# Substitutions in a nanobody against a UPF0033 domain-containing protein

The target was a UPF0033 domain-containing protein from the Terrabacteria group.

Target sequence: MTTVDAKGYSCPEPVIMLRKAMMAKDNEYTVLVDNTASRENVTRYAEHQGYTVSVSEADGVYTLICRK

Starting nanobody: QVQLVESGGGLVQAGGSLTLSCVASGRTSIIRDAGWFRQAPGKEREFVAAILFTLNKTNYADSVKGRFTISRDDAKNTVYLQMNSLKPEETAVYYCAAGRGVYKPGSPEWYDYWGQGTQVTVSS

Structure prediction before any mutation:
């Protein structure tokens, strides 16, 4: 399992980080972001790559679990 | 642009303890995760422990669980490895590694920065 900690970054950096992590071709990625724009852009990117995204939120941090 | 320096290695008797330190300097704000690896002569580099800073999430090799603890002091940009109940087979060079937030513990290719290593020798 790969975790991408992208808190504190804004677009496009969280998507760039996830794209790099996906070179490992894992079946699951966890991505942490702290703004709604990054949440939406990371979700869209992950879905385009064929993953299903589950989102949860706590204390201003969005946790995106991307699964194939 | 990031330098890692390990310290705290040395000679210790079996059953003893050591604390390794890894001090980061340079552009340390980009570092979000770290790990320890070790390499004995004639063997491949082996994963020991890793930490993802903001979640305080830790991972350990099975051979060291319960005996080793990885931790971080944010104010000092320092990552520690507390090693207890050391065994002679744990004699190795221990390397600190650091990454930029893509946390894949046990996978050395996902660490961007490496120290030069510190020798740990465990005598029987």
């Amino acid at each position: 399992m790969t975790t991408v900690d992208a808190k504190g970054y804004s677009c496009p950096e969280p998507v760039i980080m996830l794209r790099k992590a996906m070179m490992a071709k894992d079946n699951e990625y966890t991505v942490l972001v702290d703004n709604t724009a990054s949440r939406e852009n990371v979700t869209r990117y992950a879905e385009h790559q064929g993953y299903t995204v589950s989102v949860s939120e706590a204390d201003g941090v969005y946790t995106l679990i991307c699964r194939k | 642009q990031v330098q890692l320096v390990e310290s705290g290695g040395g000679l210790v008797q079996a059953g003893g303890s050591l604390t390794l330190s890894c001090v980061a300097s340079g552009r340390t704000s980009i570092i979000r995760d770290a790990g320890w690896f070790r390499q004995a002569p004639g063997k491949e580099r082996e994963f020991v422990a890793a930490i993802l800073f903001t979640l305080n999430k830790t991972n350990y090799a099975d051979s060291v669980k319960g005996r080793f603890t990885i931790s971080r002091d944010d104010a000092k940009n320092t990552v520690y490895l507390q090693m207890n109940s050391l065994k002679p087979e744990e004699t190795a060079v221990y390397y600190c590694a650091a990454g930029r937030g893509v946390y894949k513990p046990g996978s050395p290719e996902w660490y961007d920065y490496w120290g030069q290593g510190t020798q740990v020798t465990v005598s029987s």

All structures and outcomes described here came from computational prediction, and none was measured in an experiment.

(1) The first mutant carried L52Y in CDR2 (numbering is sequential along each chain), where the leucine had rested against target T3. The substitution was annotated as strongly reducing predicted affinity. No reliable binding pose emerged, so the cause was uncertain, although a tyrosine ring may have been too large for the space. The starting design remained the parent sequence, on which the next mutant was built.

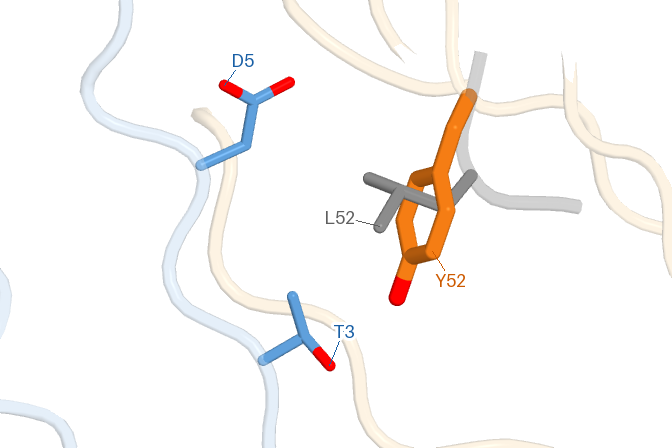
L52Y is shown near target T3 and D5, with the old side chain in gray, the new one in orange and target residues in blue. Only one of the repeated predictions is pictured each time, with dashes for its possible hydrogen bonds; a bond that most other predictions lack is treated as absent in the text.

(2) Y103F removed the hydroxyl from a CDR3 tyrosine that lay against target T3 and shared a backbone-to-backbone hydrogen bond with it. The binder's predicted grip was thereby loosened. F103 kept both interactions, and binder K57 gained a hydrogen bond to target T3, so the contacts did not explain the loss. Y103 was retained.

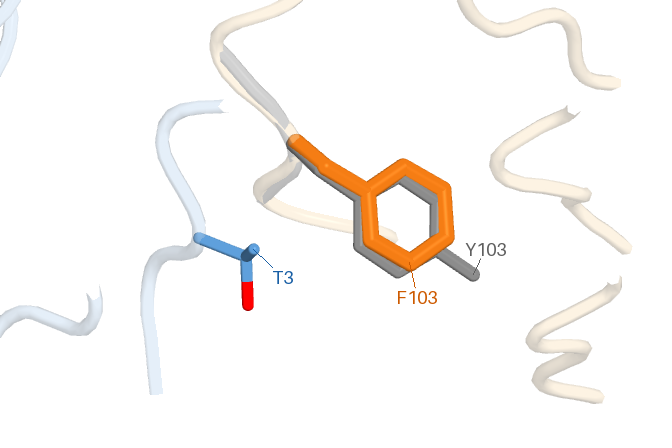
Y103F is shown beside target T3.

(3) T54I replaced a CDR2 threonine that hydrogen-bonded to target D5 and K7 and also leaned on K7. With this substitution present, the modelled hold on the target tightened greatly. I54 gave up the hydrogen bonds but nestled against target D5, K7 and L32, while binder R32 gained close contact with D5. Nonpolar contact with the leucine and the lysine's carbon chain was probably worth more than hydrogen bonds that water could also supply. This mutant became the parent sequence.

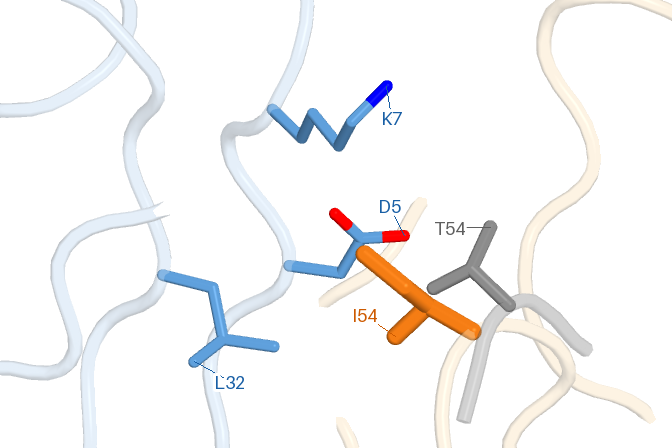
T54I is shown with target D5, K7 and L32.

(4) This mutant combined R32I, V102G and Y103F. In CDR1, R32 had hydrogen-bonded to the backbone of target D5 and K7, touched D5 and Y9, and formed a salt bridge with D5. In CDR3, V102 had touched target A21, and Y103 had paired with target T3. The set was predicted to be strongly affinity-reducing and was dropped. The complex could not be modelled with confidence. Losing the arginine's polar bonds and placing a flexible glycine in the loop could both have hurt, but their effects could not be separated from each other or from Y103F.

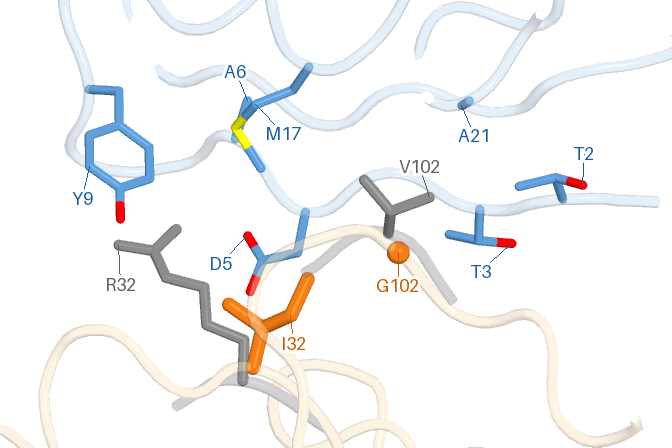
R32I and V102G are laid onto the parent's pose near target T2, T3, D5, A6, Y9, M17 and A21.

(5) V102W put tryptophan in place of the CDR3 valine that touched target A21. The change weakened the computed grip considerably, and valine stayed. There was no trustworthy pose to inspect. Because the flanking binder residues G101 and Y103 both bonded to the target's backbone in the parent sequence, a bulky ring between them may have disturbed that pairing.

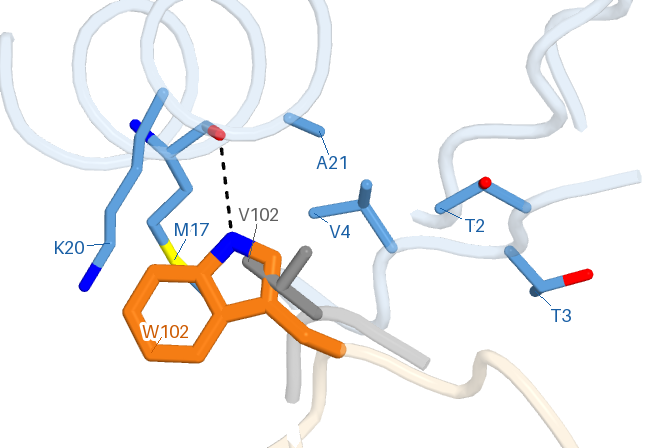
V102W is shown with target T2, T3, V4, M17, K20 and A21.

(6) K104F replaced a CDR3 lysine that lay against target A24 and formed a salt bridge with target D26. With phenylalanine there, the hold was predicted to be far looser. The binder could not be placed reliably, but a plausible cost was the loss of a positive partner for the aspartate, a role that a nonpolar ring could not fill. The parent sequence kept K104.

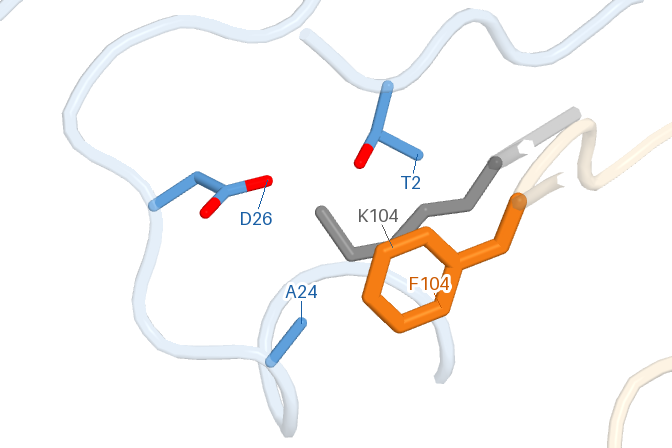
K104F is shown near target T2, A24 and D26.

(7) R32W, G101F and W110V were introduced together. Binder R32 had engaged target D5, K7 and Y9. In CDR3, G101 had shared a backbone hydrogen bond with target D5, and W110 had covered K20, A21, M23 and A24 on a target helix. The annotation was a large fall in predicted affinity, and none of the substitutions was kept. No dependable pose was found. Lost charge, crowding at the glycine and reduced cover of the helix were all possible causes.

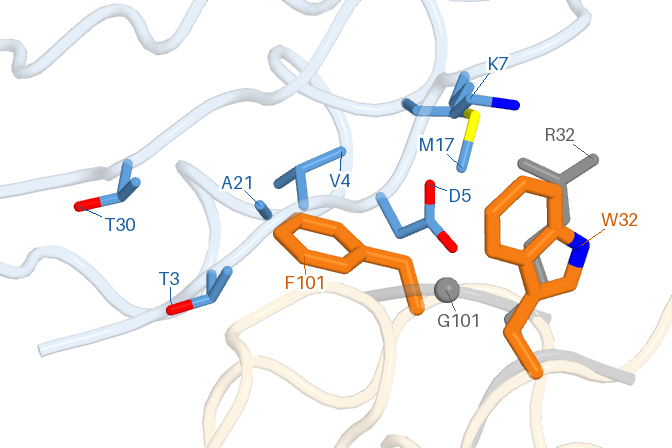
R32W and G101F are laid onto the parent's pose near target T3, V4, D5, K7, M17, A21 and T30.

(8) L55W enlarged a CDR2 leucine that met L32 on a target strand. The modelled grip was thereby much loosened. W55 still touched target L32 and also reached target T3, so the contacts alone did not account for the result. The ring may have fitted awkwardly, since touching more of a surface need not mean matching it better. L55 was retained.

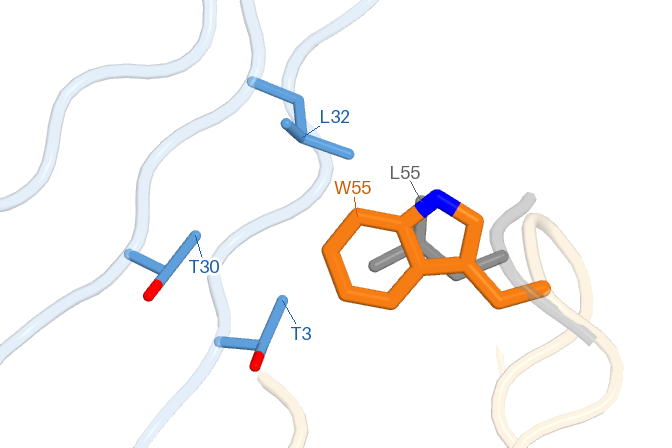
L55W is shown with target T3, T30 and L32.

(9) W110D exchanged the tryptophan lying across target K20, A21, M23 and A24 for aspartate. Once it was present, the predicted hold slackened sharply. D110 made no lasting contact with the target, although binder V102 gained contact with target M17. A short, charged side chain probably left this largely nonpolar helix face uncovered, even with a target lysine nearby. The mutant was discarded.

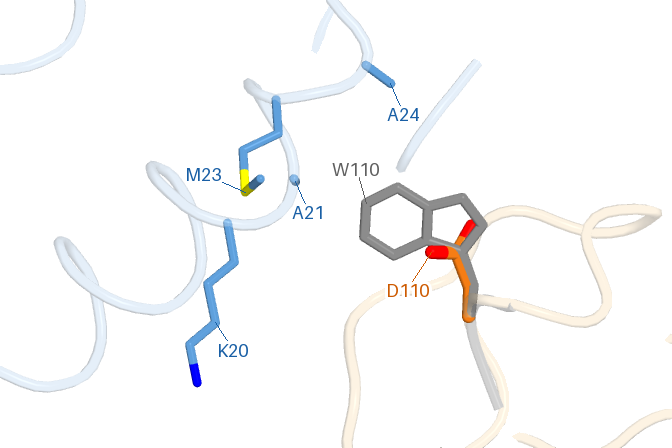
W110D is shown beside target K20, A21, M23 and A24.

(10) W110F put a smaller aromatic ring in place of the same tryptophan on the target helix. It was annotated as enhancing predicted affinity. F110 lay against target K20, A21 and A24 and no longer reached M23. Phenylalanine may have settled more neatly over the alanines, whose short side chains leave a shallow surface. The parent sequence now carried T54I and W110F.

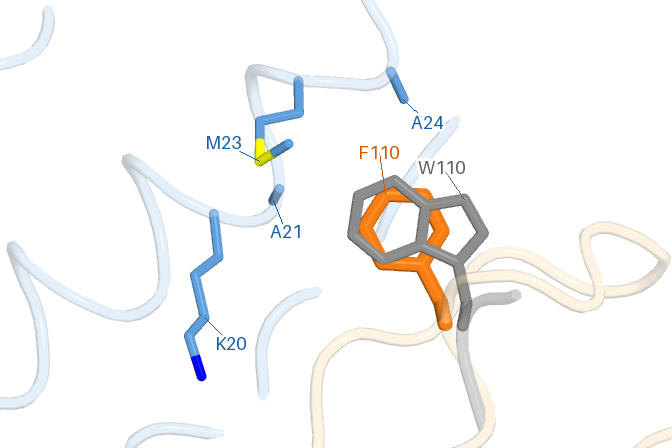
W110F is shown beside target K20, A21, M23 and A24.

(11) I54V trimmed one carbon from the isoleucine that touched target D5, K7 and L32. The computed grip stayed about as it was. V54 kept contact with target D5 and K7 but lost L32, suggesting that a branched nonpolar side chain mattered more here than reaching the leucine. The parent sequence was unchanged.

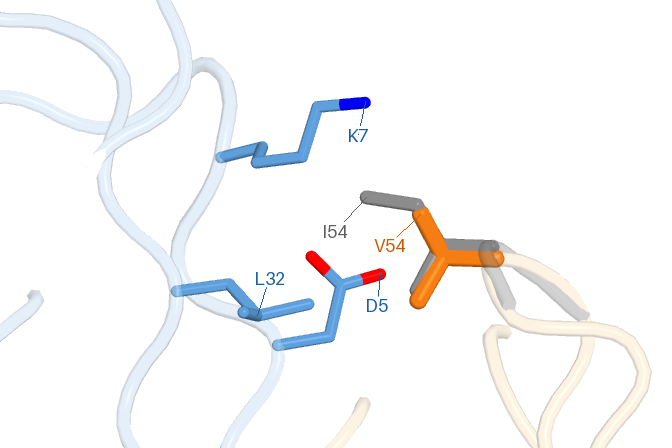
I54V is shown with target D5, K7 and L32.

(12) F110Y added a hydroxyl to the ring resting on target K20, A21 and A24. With tyrosine present, the hold was expected to remain much the same. Y110 preserved those contacts and added hydrogen bonds to the backbone of the same residues. The new bonds may only have repaid the cost of taking the hydroxyl out of water. F110 stayed in the parent sequence.

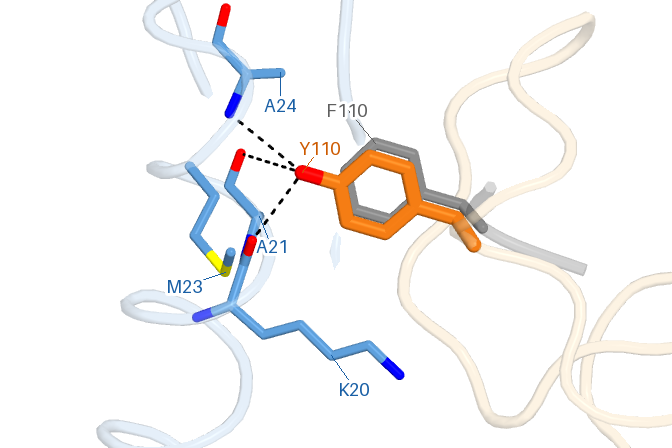
F110Y is shown with target K20, A21, M23 and A24.

(13) S107D placed a negative charge at a CDR3 position that had no persistent contact with the target. The prediction marked it as roughly affinity-neutral. D107 also stayed clear of the target, which probably explained the tolerance, although binder F110 lost its contact with target A21. The mutant did not replace the parent sequence.

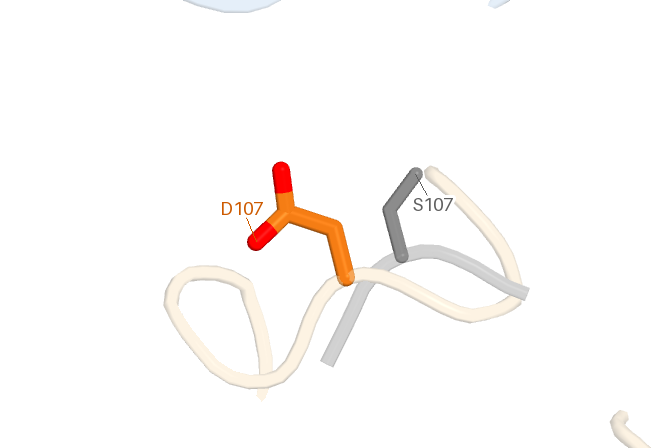
S107D is shown with no target residue close enough to be drawn.

(14) F110I swapped the ring on target K20, A21 and A24 for a branched aliphatic side chain. This loosened the predicted grip substantially. I110 touched only target K20 and left the alanines behind. Being nonpolar was apparently not enough at this position, which seemed to need the breadth of a flat ring. Phenylalanine was kept.

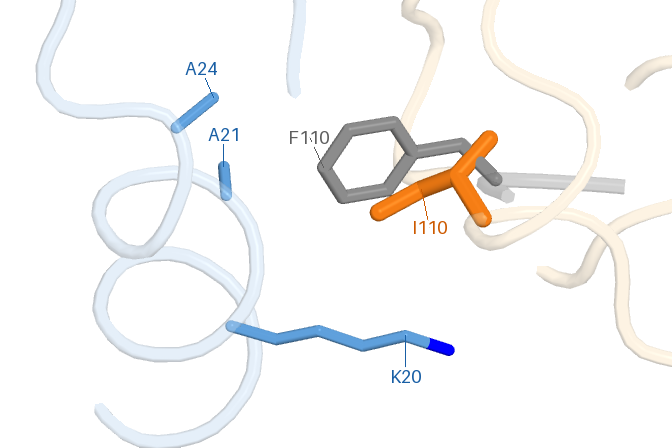
F110I is shown near target K20, A21 and A24.

(15) This mutant carried R32N, V102M and Y103T. In the parent sequence, R32 engaged target D5, K7 and Y9, V102 sat against target M17 and A21, and Y103 lay along target T3. With these substitutions in place, the modelled hold was far weaker, and they were set aside. No convincing pose was obtained. Asparagine could not have supplied the arginine's salt bridge, but the CDR3 changes might have contributed as much to the loss.

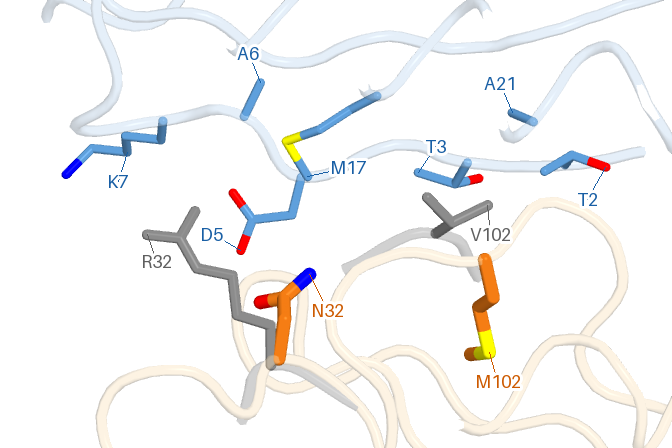
R32N and V102M are laid onto the parent's pose near target T2, T3, D5, A6, K7, M17 and A21.

(16) V102Y replaced the valine that contacted target M17 and A21. It was annotated as sharply lowering predicted affinity. Y102 touched target M17, K20 and A21, while binder K104 lost contact with target A24. Together with V102W, this suggested that a large ring here displaced neighbouring parts of CDR3. V102 was retained.

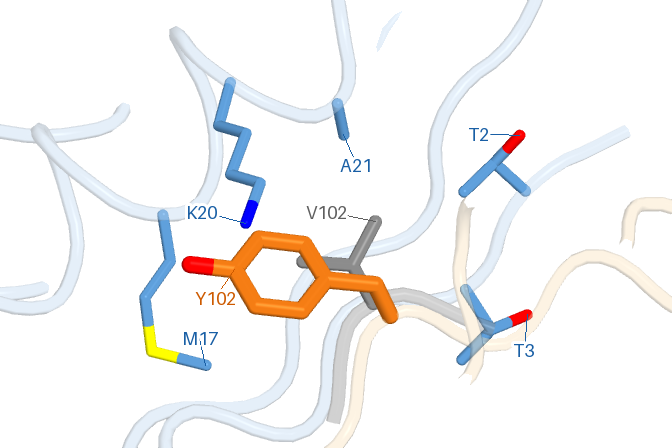
V102Y is shown with target T2, T3, M17, K20 and A21.

(17) I54V, S107D and E109R were combined. I54 had touched target D5, K7 and L32, whereas S107 and E109 in CDR3 had made no lasting target contact. The binder's predicted grip was thereby tightened. V54 kept the isoleucine's partners, D107 remained away from the target, and R109 lay against target M23 and hydrogen-bonded to its backbone. Since I54V and S107D had each been about neutral alone, the long reach of the arginine was a plausible explanation. However, E109R was never tried alone, so a joint effect remained possible. The whole mutant became the parent sequence.

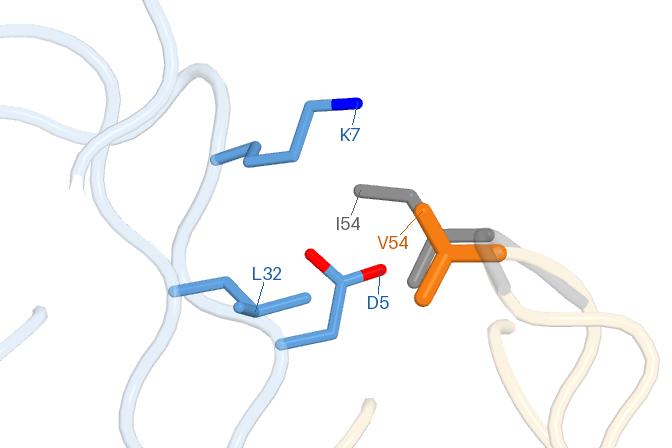
I54V is shown beside target D5, K7 and L32.

(18) F110V shortened the side chain that covered target K20, A21 and A24. With valine present, the computed hold loosened greatly. V110 only grazed target K20, and binder R109 lost both its hydrogen bond and its close contact with target M23. The ring therefore seemed both to cover the helix and to help position its neighbour. The substitution was not kept.

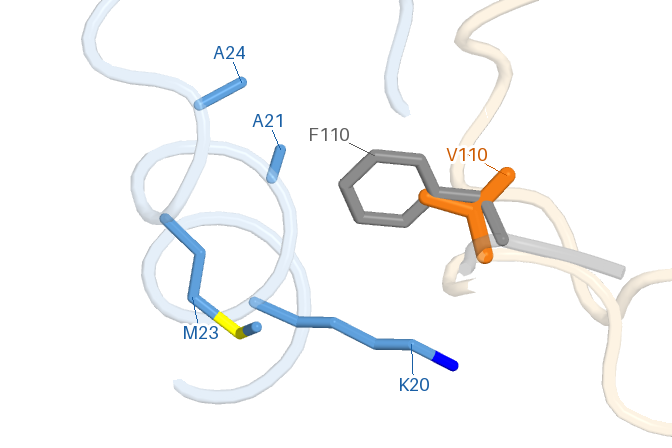
F110V is shown with target K20, A21, M23 and A24.

The best design overall was mutant 17, which differed from the start by T54V, S107D, E109R and W110F. It was predicted to bind far better than the starting nanobody, and its interface was modelled with confidence.

Final sequence: QVQLVESGGGLVQAGGSLTLSCVASGRTSIIRDAGWFRQAPGKEREFVAAILFVLNKTNYADSVKGRFTISRDDAKNTVYLQMNSLKPEETAVYYCAAGRGVYKPGDPRFYDYWGQGTQVTVSS

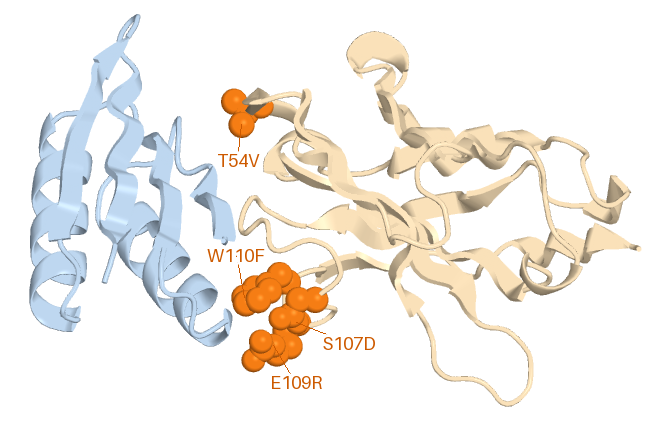
The whole final complex is shown with the target in pale blue, the binder in pale orange and the side chains that differ from the start as orange spheres.

The predictions favored a binder that engaged both the target's strand and its helix. Along the strand, binder G101 and Y103 made backbone hydrogen bonds with target D5 and T3, with tyrosine preferred to phenylalanine at 103 and a compact valine at 102. CDR2 did best with aliphatic side chains: leucine at 52 and 55, and isoleucine or valine at 54. On the helix, binder position 110 needed an aromatic ring, preferably phenylalanine or tyrosine. Around these contacts, the final model had salt bridges from binder R32, K104 and D112 to target D5, D26 and K20 respectively, and binder R109 reached target M23, although only K104 among these was tested alone.

The predictions disfavored aromatic replacements at binder positions 52, 55, 102 and 104, aliphatic or acidic residues at 110, and every combination that replaced R32 along with CDR3 contacts. Extra contacts or hydrogen bonds did not by themselves improve predicted binding, and the preferred side chains appeared to be those whose size and shape matched the surface beneath them.